Student: The target is an L,D-TPase catalytic domain-containing protein from Verrucomicrobiota: MQAPSTTLLAPLLAIGLSAATALPAQDVPLLSRIFGNASFSSSSSLTTKEKRVEINLTTQQLKAYQGRRLVMQTKISSGKNRGTPTGSFRAGPYKNKEHYSSLYDNAPMPWSIQVTGHIFIHGYSIVPEFPASHGCIRVPISGRNPAKRLFEWLDVGTPIKIAY

The starting nanobody is: QVQLQESGGGLEQPGGSLRLSCATSGVISSLNTIGWYRQAPGKQRELVATFNILEYTNYADFVEGRFTISRDNAKNTVYLQMNGLRPEDTAVYYCHAWKPVPGGGKFLDYWGQGTQVTVSS

Predicted structure:
Amino acid sequence: MQAPSTTLLAPLLAIGLSAATALPAQDVPLLSRIFGNASFSSSSSLTTKEKRVEINLTTQQLKAYQGRRLVMQTKISSGKNRGTPTGSFRAGPYKNKEHYSSLYDNAPMPWSIQVTGHIFIHGYSIVPEFPASHGCIRVPISGRNPAKRLFEWLDVGTPIKIAY
Amino acid sequence: QVQLQESGGGLEQPGGSLRLSCATSGVISSLNTIGWYRQAPGKQRELVATFNILEYTNYADFVEGRFTISRDNAKNTVYLQMNGLRPEDTAVYYCHAWKPVPGGGKFLDYWGQGTQVTVSS
């Protein structure tokens, strides 16, 4: 069932409906793009345009995109010994400002976004730009608090690609 | 509280297939995530595939295309269909589940005892 492009109906999104671009009647719409995809979007597009997150384990960087726009980029620290899985994931279903690790002495994991299983993206106070965790993806809470910024921007279901 | 019992492991030749099963004592649809990890001797346990409460499946990159996770909620069982087996797939395969703790913020881990998969070289 993970078929990407293919077929599934997963709400339509997948159905070669990709239908049309300009399908109709939405709010922003017309006016700006002036034209909206508004209508077209009322459903699928209703909310946020194509968010995605890309995590590069080689460079230890996370990039968040919306459409073709880079919304933010931050350093990270991932799992040592290749402990962070690679692949294509979707954020969630767990997303919580305050999470405590059941595996590591109830350690706090602020701004937690589940990637898969027990692997999370979360805030951390010390983020070297090399793999140092047990698998989770640590994002700084210092400075402009990129962990919080990512958390507030990202929706459950946002695609997350993790690769070297 | 949640008990997980794997079965279906065994010896197989390269290119062969196996189907693993994980029977659970809990209701699968109430778990946040259930899935499969594997551990080869001397290696760190690594994620293989998961299925979550939103019905998303996730696969580690090394699996891509060869394995399929599925479930039968009525039987409280999760499956891993493994095709195209390779010697490097040799490992103990563990079923794992996360169950949310009421009140939020935490999950409880549950692990099965594991089932051995061996792919000859």
């Amino acid at each position: 069932m993970q078929a990407p492009s293919t077929t599934l109906l997963a709400p339509l999104l997948a159905i070669g409906l990709s239908a049309a671009t300009a399908l109709p009647a939405q709010d922003v719409p017309l006016l700006s793009r002036i034209f909206g995809n508004a209508s077209f979007s009322s459903s699928s597009s209703l909310t946020t345009k194509e968010k995605r997150v890309e995590i590069n384990l080689t460079t230890q960087q996370l990039k968040a995109y919306q459409g073709r726009r880079l919304v933010m980029q931050t350093k990270i620290s991932s799992g040592k010994n290749r402990g962070t899985p690679t692949g294509s994931f979707r954020a969630g279903p767990y997303k919580n400002k305050e999470h405590y690790s059941s595996l590591y002495d109830n350690a706090p994991m602020p701004w937690s976004i589940q990637v898969t299983g027990h692997i999370f993206i979360h805030g951390y106070s010390i983020v070297p730009e090399f793999p140092a965790s047990h698998g989770c993806i640590r994002v700084p809470i210092s400075g402009r608090n990129p962990a919080k910024r990512l958390f507030e921007w990202l929706d459950v279901g946002t695609p997350i690609k993790i690769a070297y | 509280q949640v008990q997980l019992q794997e079965s279906g492991g065994g010896l197989e030749q390269p290119g062969g297939s196996l189907r693993l099963s994980c029977a659970t004592s809990g209701v699968i649809s109430s778990l946040n995530t259930i899935g499969w990890y594997r551990q080869a001797p001397g290696k760190q346990r690594e994620l293989v595939a998961t299925f979550n409460i939103l019905e998303y499946t996730n696969y580690a990159d090394f699996v891509e295309g060869r394995f399929t996770i599925s479930r039968d909620n009525a039987k409280n069982t999760v499956y891993l269909q493994m095709n195209g087996l390779r010697p490097e797939d040799t490992a103990v395969y563990y079923c794992h589940a996360w169950k949310p703790v009421p009140g939020g913020g935490k999950f409880l881990d549950y692990w099965g005892q594991g089932t051995q998969v061996t792919v000859s070289s």

Tutor: All the structures and binding outcomes here are a computer model's predictions, not measurements.

Student: Numbering sequentially along each chain, the first trial changes the binder with N32F in CDR1 and L54V in CDR2. What happens?

Tutor: The pair comes out behind in the prediction, so the start remains the working design. An amide becomes an aromatic ring and a hydrophobic side chain shortens, but neither design is placed reliably on the target, so contacts cannot explain the result.

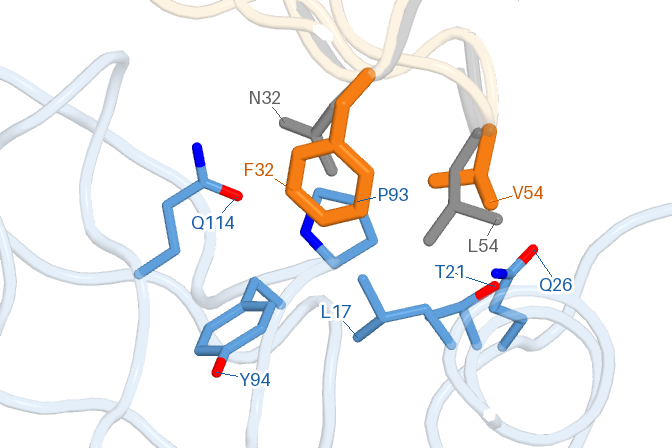
N32F and L54V near target P93, Y94 and Q114, with the old binder laid onto the new pose, old side chains gray, new ones orange and target residues blue. Dashes in these pictures mark polar contacts in a single prediction; the text counts only contacts that most of the models share.

Student: What about N58S in CDR2 with G104S in CDR3?

Tutor: The predicted effect is positive, and both changes are kept. The binder now has a credible placement, with its small S58 against target F89, while its S104 makes no lasting contact. That suggests a role for position 58, but the trial cannot separate the two.

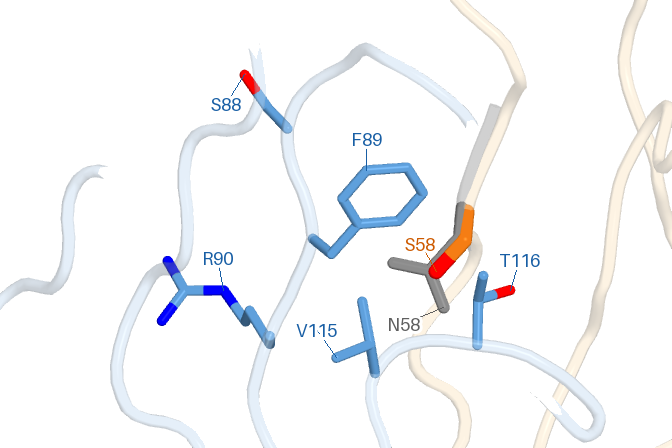
N58S beside target S88, F89, R90 and T116.

Student: How does P100V in CDR3 fare?

Tutor: It comes out ahead and joins the working design. Proline only grazes target Y94, and valine has no steady partner. Elsewhere, binder W98 meets target L103 and binder F107 meets target Q114, while the backbone of binder G105 loses its hydrogen bond to target H99. Perhaps removing proline's constraint lets the loop settle differently.

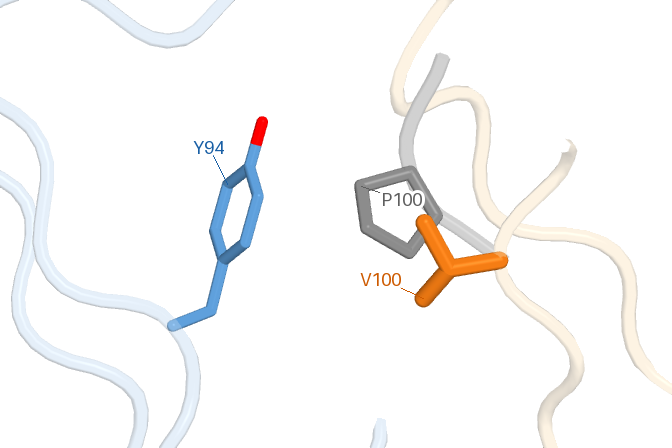
P100V with target Y94.

Student: And F107D, in the same loop?

Tutor: This comes out ahead in the prediction too, and is carried forward. Phenylalanine lies against target Y94, H99, Q114 and F120, with its backbone bonded to S102. Aspartate retains that bond and adds hydrogen bonds to H99 and to the side chain and backbone of S102, donors that plausibly suit a carboxylate. The binder also shifts: its W98 trades target L103 and G117 for Y94 and Q114, its S58 bonds to target T116, and its N32 loses a bond to target Q114.

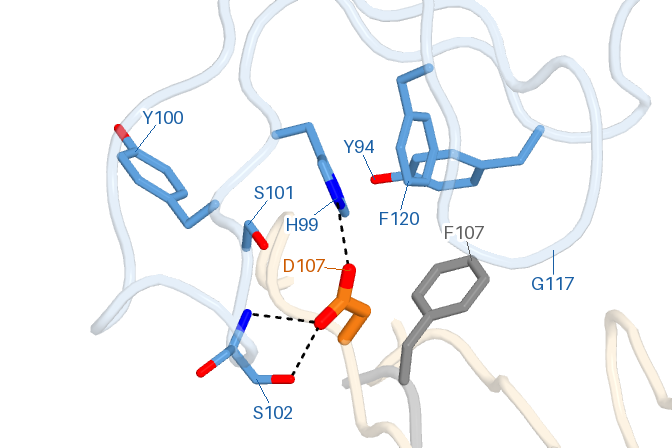
F107D among target Y94, H99, S102 and F120.

Student: What do T33N in CDR1 and G105Y in CDR3 do together?

Tutor: Their predicted effect is negative, so neither stays. Asparagine preserves threonine's hydrogen bond to target Q114. Tyrosine preserves glycine's backbone bond to target Y100 and adds packing against N96, E98 and Y100. However, hydrogen bonds from binder Y37 to target H118 and binder S58 to target T116 disappear. The losses may outweigh the packing, though neither change can be blamed alone.

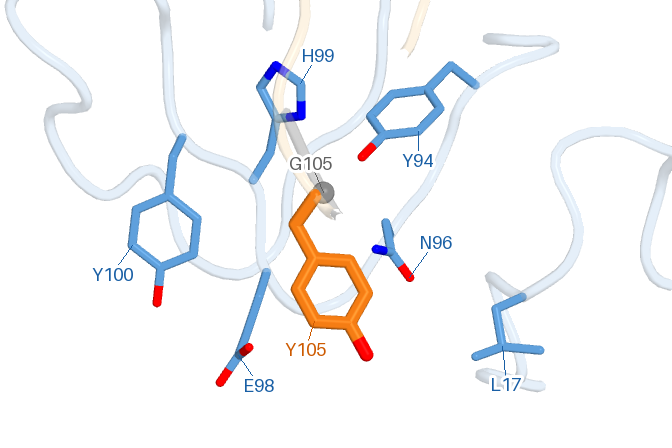
G105Y near target N96, E98, H99 and Y100, with the old binder laid onto the new pose.

Student: And G105A by itself?

Tutor: It comes out about level, and glycine stays. Alanine keeps the backbone bond to target Y100, rests against that residue and adds a backbone bond to H99, while binder S58 loses its bond to target T116. A methyl group seems to fit without helping overall.

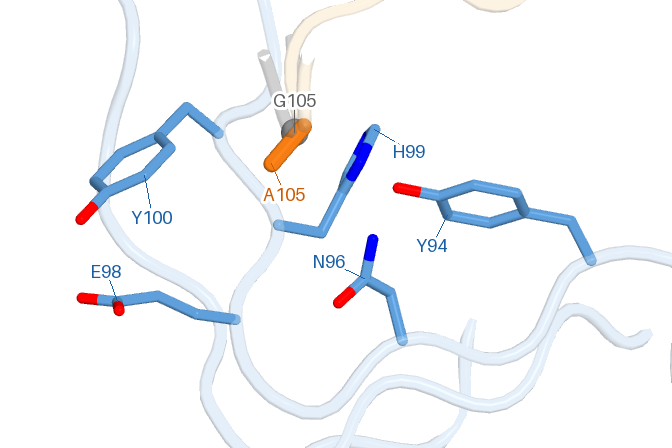
G105A beside target H99 and Y100.

Student: What does S58I do?

Tutor: It falls far behind in the prediction and is dropped. Serine touches target F89 and hydrogen-bonds to T116, whereas the isoleucine variant has no reliable placement. A bulkier, branched side chain may not fit here.

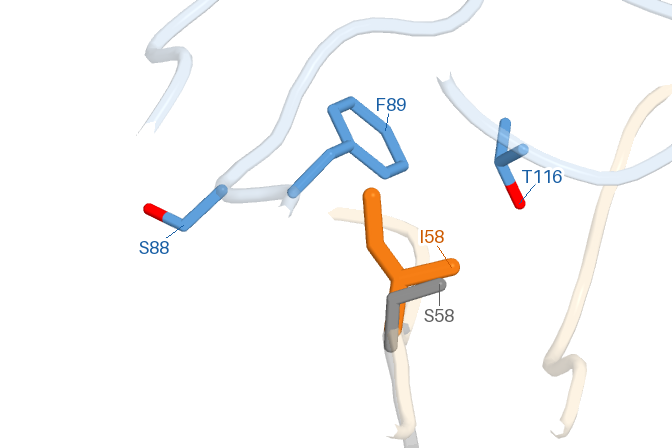
S58I near target S88, F89 and T116, with the variant laid onto the earlier design's pose.

Student: What about V100P, which restores the proline?

Tutor: The predicted effect is large and positive, so proline returns to the working design. Both residues contact target Y94, but binder N32 regains its hydrogen bond to target Q114, and framework L47 settles against target P85 and F89. Binder S58 loses its bond to target T116, which therefore looks dispensable. Since the earlier trial favoring valine, only F107D has been added, so proline's rigidity may suit the loop as arranged around aspartate.

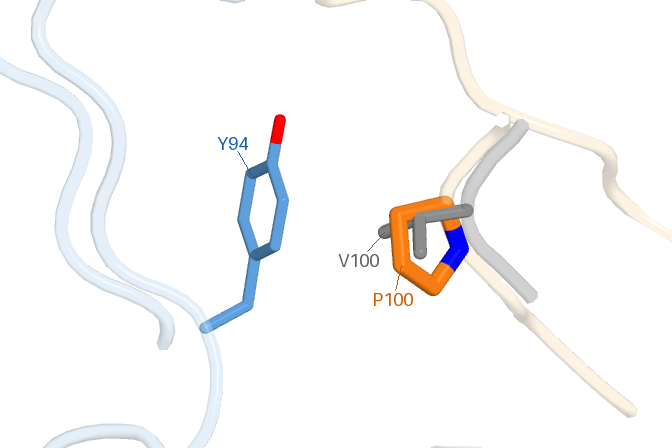
V100P with target Y94.

Student: How does S58R compare?

Tutor: It comes out far behind, and serine stays. Arginine contacts target F89 as serine does, but binder Y37 loses its hydrogen bond to target H118. As with isoleucine, extra bulk may disturb how the binder sits.

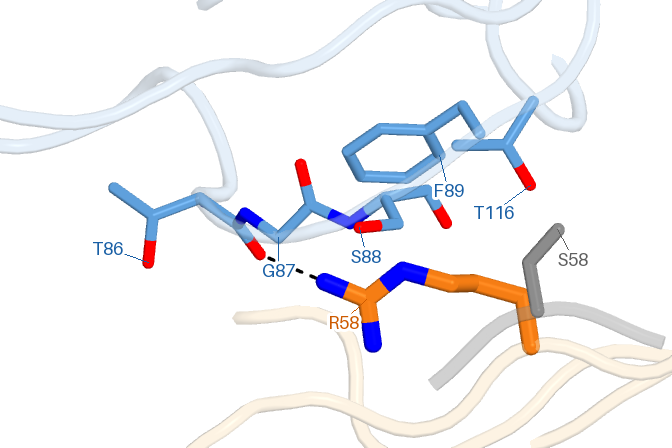
S58R near target T86, G87, F89 and T116.

Student: And T50Y in CDR2?

Tutor: The predicted effect is negative, so threonine remains. Its hydrogen bond to target T116 gives way to tyrosine packing against G117. Binder T33 also loses its bond to target Q114, and binder L47 leaves target F89. Both side chains have a hydroxyl, but tyrosine probably holds it too far out.

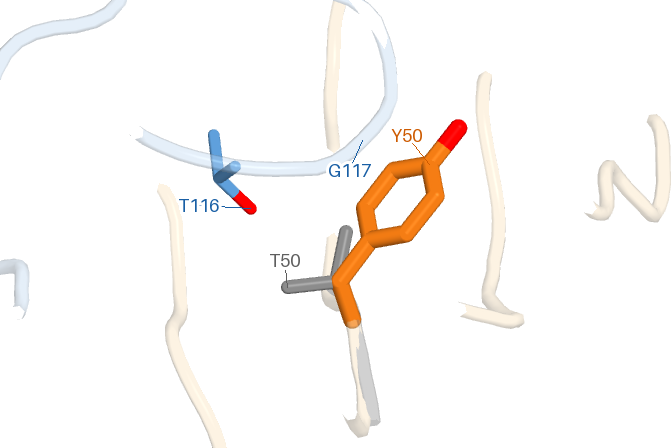
T50Y beside target T116 and G117.

Student: What happens with N52W, also in CDR2?

Tutor: It comes out behind and is not kept. Asparagine rests on target P93, and tryptophan reaches G92 and V156 as well. Yet binder N32 and T33 lose their hydrogen bonds to target Q114, and T33 leaves target G117. The large ring may gain its contacts by displacing CDR1.

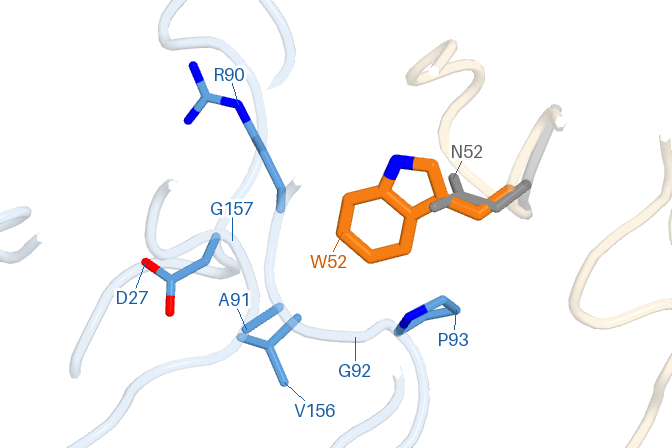
N52W among target G92, P93, V156 and G157.

Student: And tryptophan in CDR1, as N32W?

Tutor: The prediction is essentially unchanged, so asparagine stays. Tryptophan keeps the contact with target P93 and exchanges the Q114 hydrogen bond for packing against Y94, apparently an even trade.

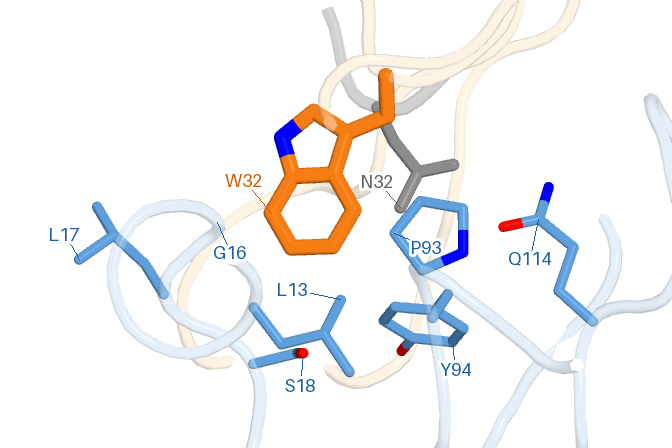
N32W near target P93, Y94 and Q114.

Student: What if N52W is combined with W98Y in CDR3?

Tutor: The predicted effect is strongly negative, and both are discarded. Binder W52 extends beyond target P93 to G92, V156 and G157, bonding to the G92 backbone. Binder Y98 keeps target H118 and F120 but swaps Y94 for G117. The binder moves, its T33 losing target Q114 and G117 and its Y37 losing the bond to target H118. The drop exceeds that of N52W alone, suggesting that W98Y adds harm, at least in this pairing.

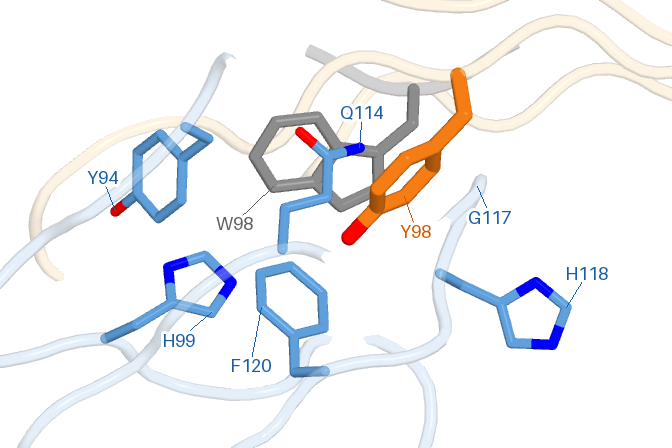
W98Y among target Y94, G117, H118 and F120.

Student: How does D107L fare?

Tutor: It comes out far behind in the prediction, so aspartate stays. Leucine's side chain cannot make aspartate's hydrogen bonds to target H99 and S102, and leans on Y94 instead. The binder shifts, and framework D61 loses bonds to the backbone of target T86 and G87. Aspartate outdoes both phenylalanine and leucine, suggesting that polar bonding matters more here than hydrophobic packing.

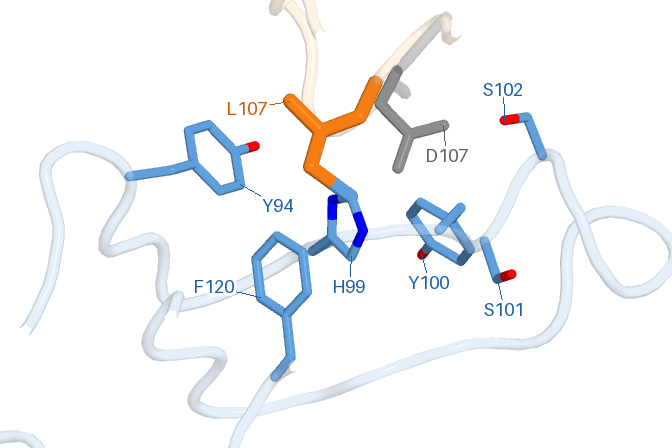
D107L near target Y94, H99, S102 and F120.

Student: And S104L in CDR3?

Tutor: The predicted effect is about neutral, and serine is retained. Either residue only brushes target Y100. The binder repositions, gaining contacts with target H99 while losing some packing against H118 and a bond to G87, which may balance out.

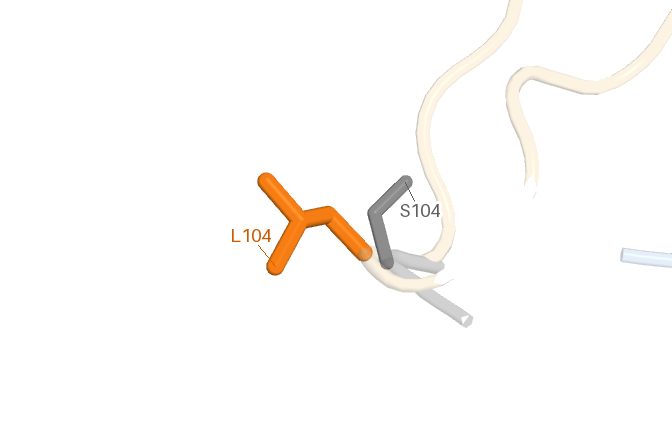
S104L, with no target residue close enough to be drawn.

Student: Which design is best overall?

Tutor: The one carrying N58S, G104S and F107D, with the original P100 restored. It comes out far ahead of the start, with a confidently predicted interface: QVQLQESGGGLEQPGGSLRLSCATSGVISSLNTIGWYRQAPGKQRELVATFNILEYTSYADFVEGRFTISRDNAKNTVYLQMNGLRPEDTAVYYCHAWKPVPGSGKDLDYWGQGTQVTVSS

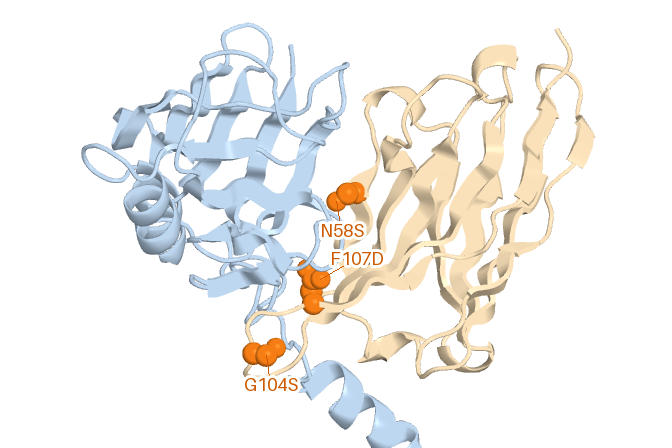
The whole final complex, with the target pale blue, the binder pale orange and the side chains changed by N58S, G104S and F107D as orange spheres.

Student: So what does this target want from a binder?

Tutor: The predictions favor short polar side chains at its hydrogen-bonding sites: binder D107 for target H99 and S102, T33 for target Q114, and T50 for target T116. They also favor a small serine at binder 58 beside target F89 and, once D107 is present, proline at binder 100 against target Y94. Binder W98 supplies a broad ring for target Y94, H118 and F120.

The framework takes part too, with L47 against target P85 and F89, D61 bonded to target T86 and G87, and Y37 bonded to target H118. Every variant seen to lose that last bond comes out behind, though Y37 itself is never changed.

Binder positions 32, 104 and 105 tolerate tryptophan, leucine and alanine, respectively, without gain. The predictions argue against bulk at 50, 52 and 58, against hydrophobic residues at 107, and against added packing that costs the hydrogen bonds of binder T33 or Y37.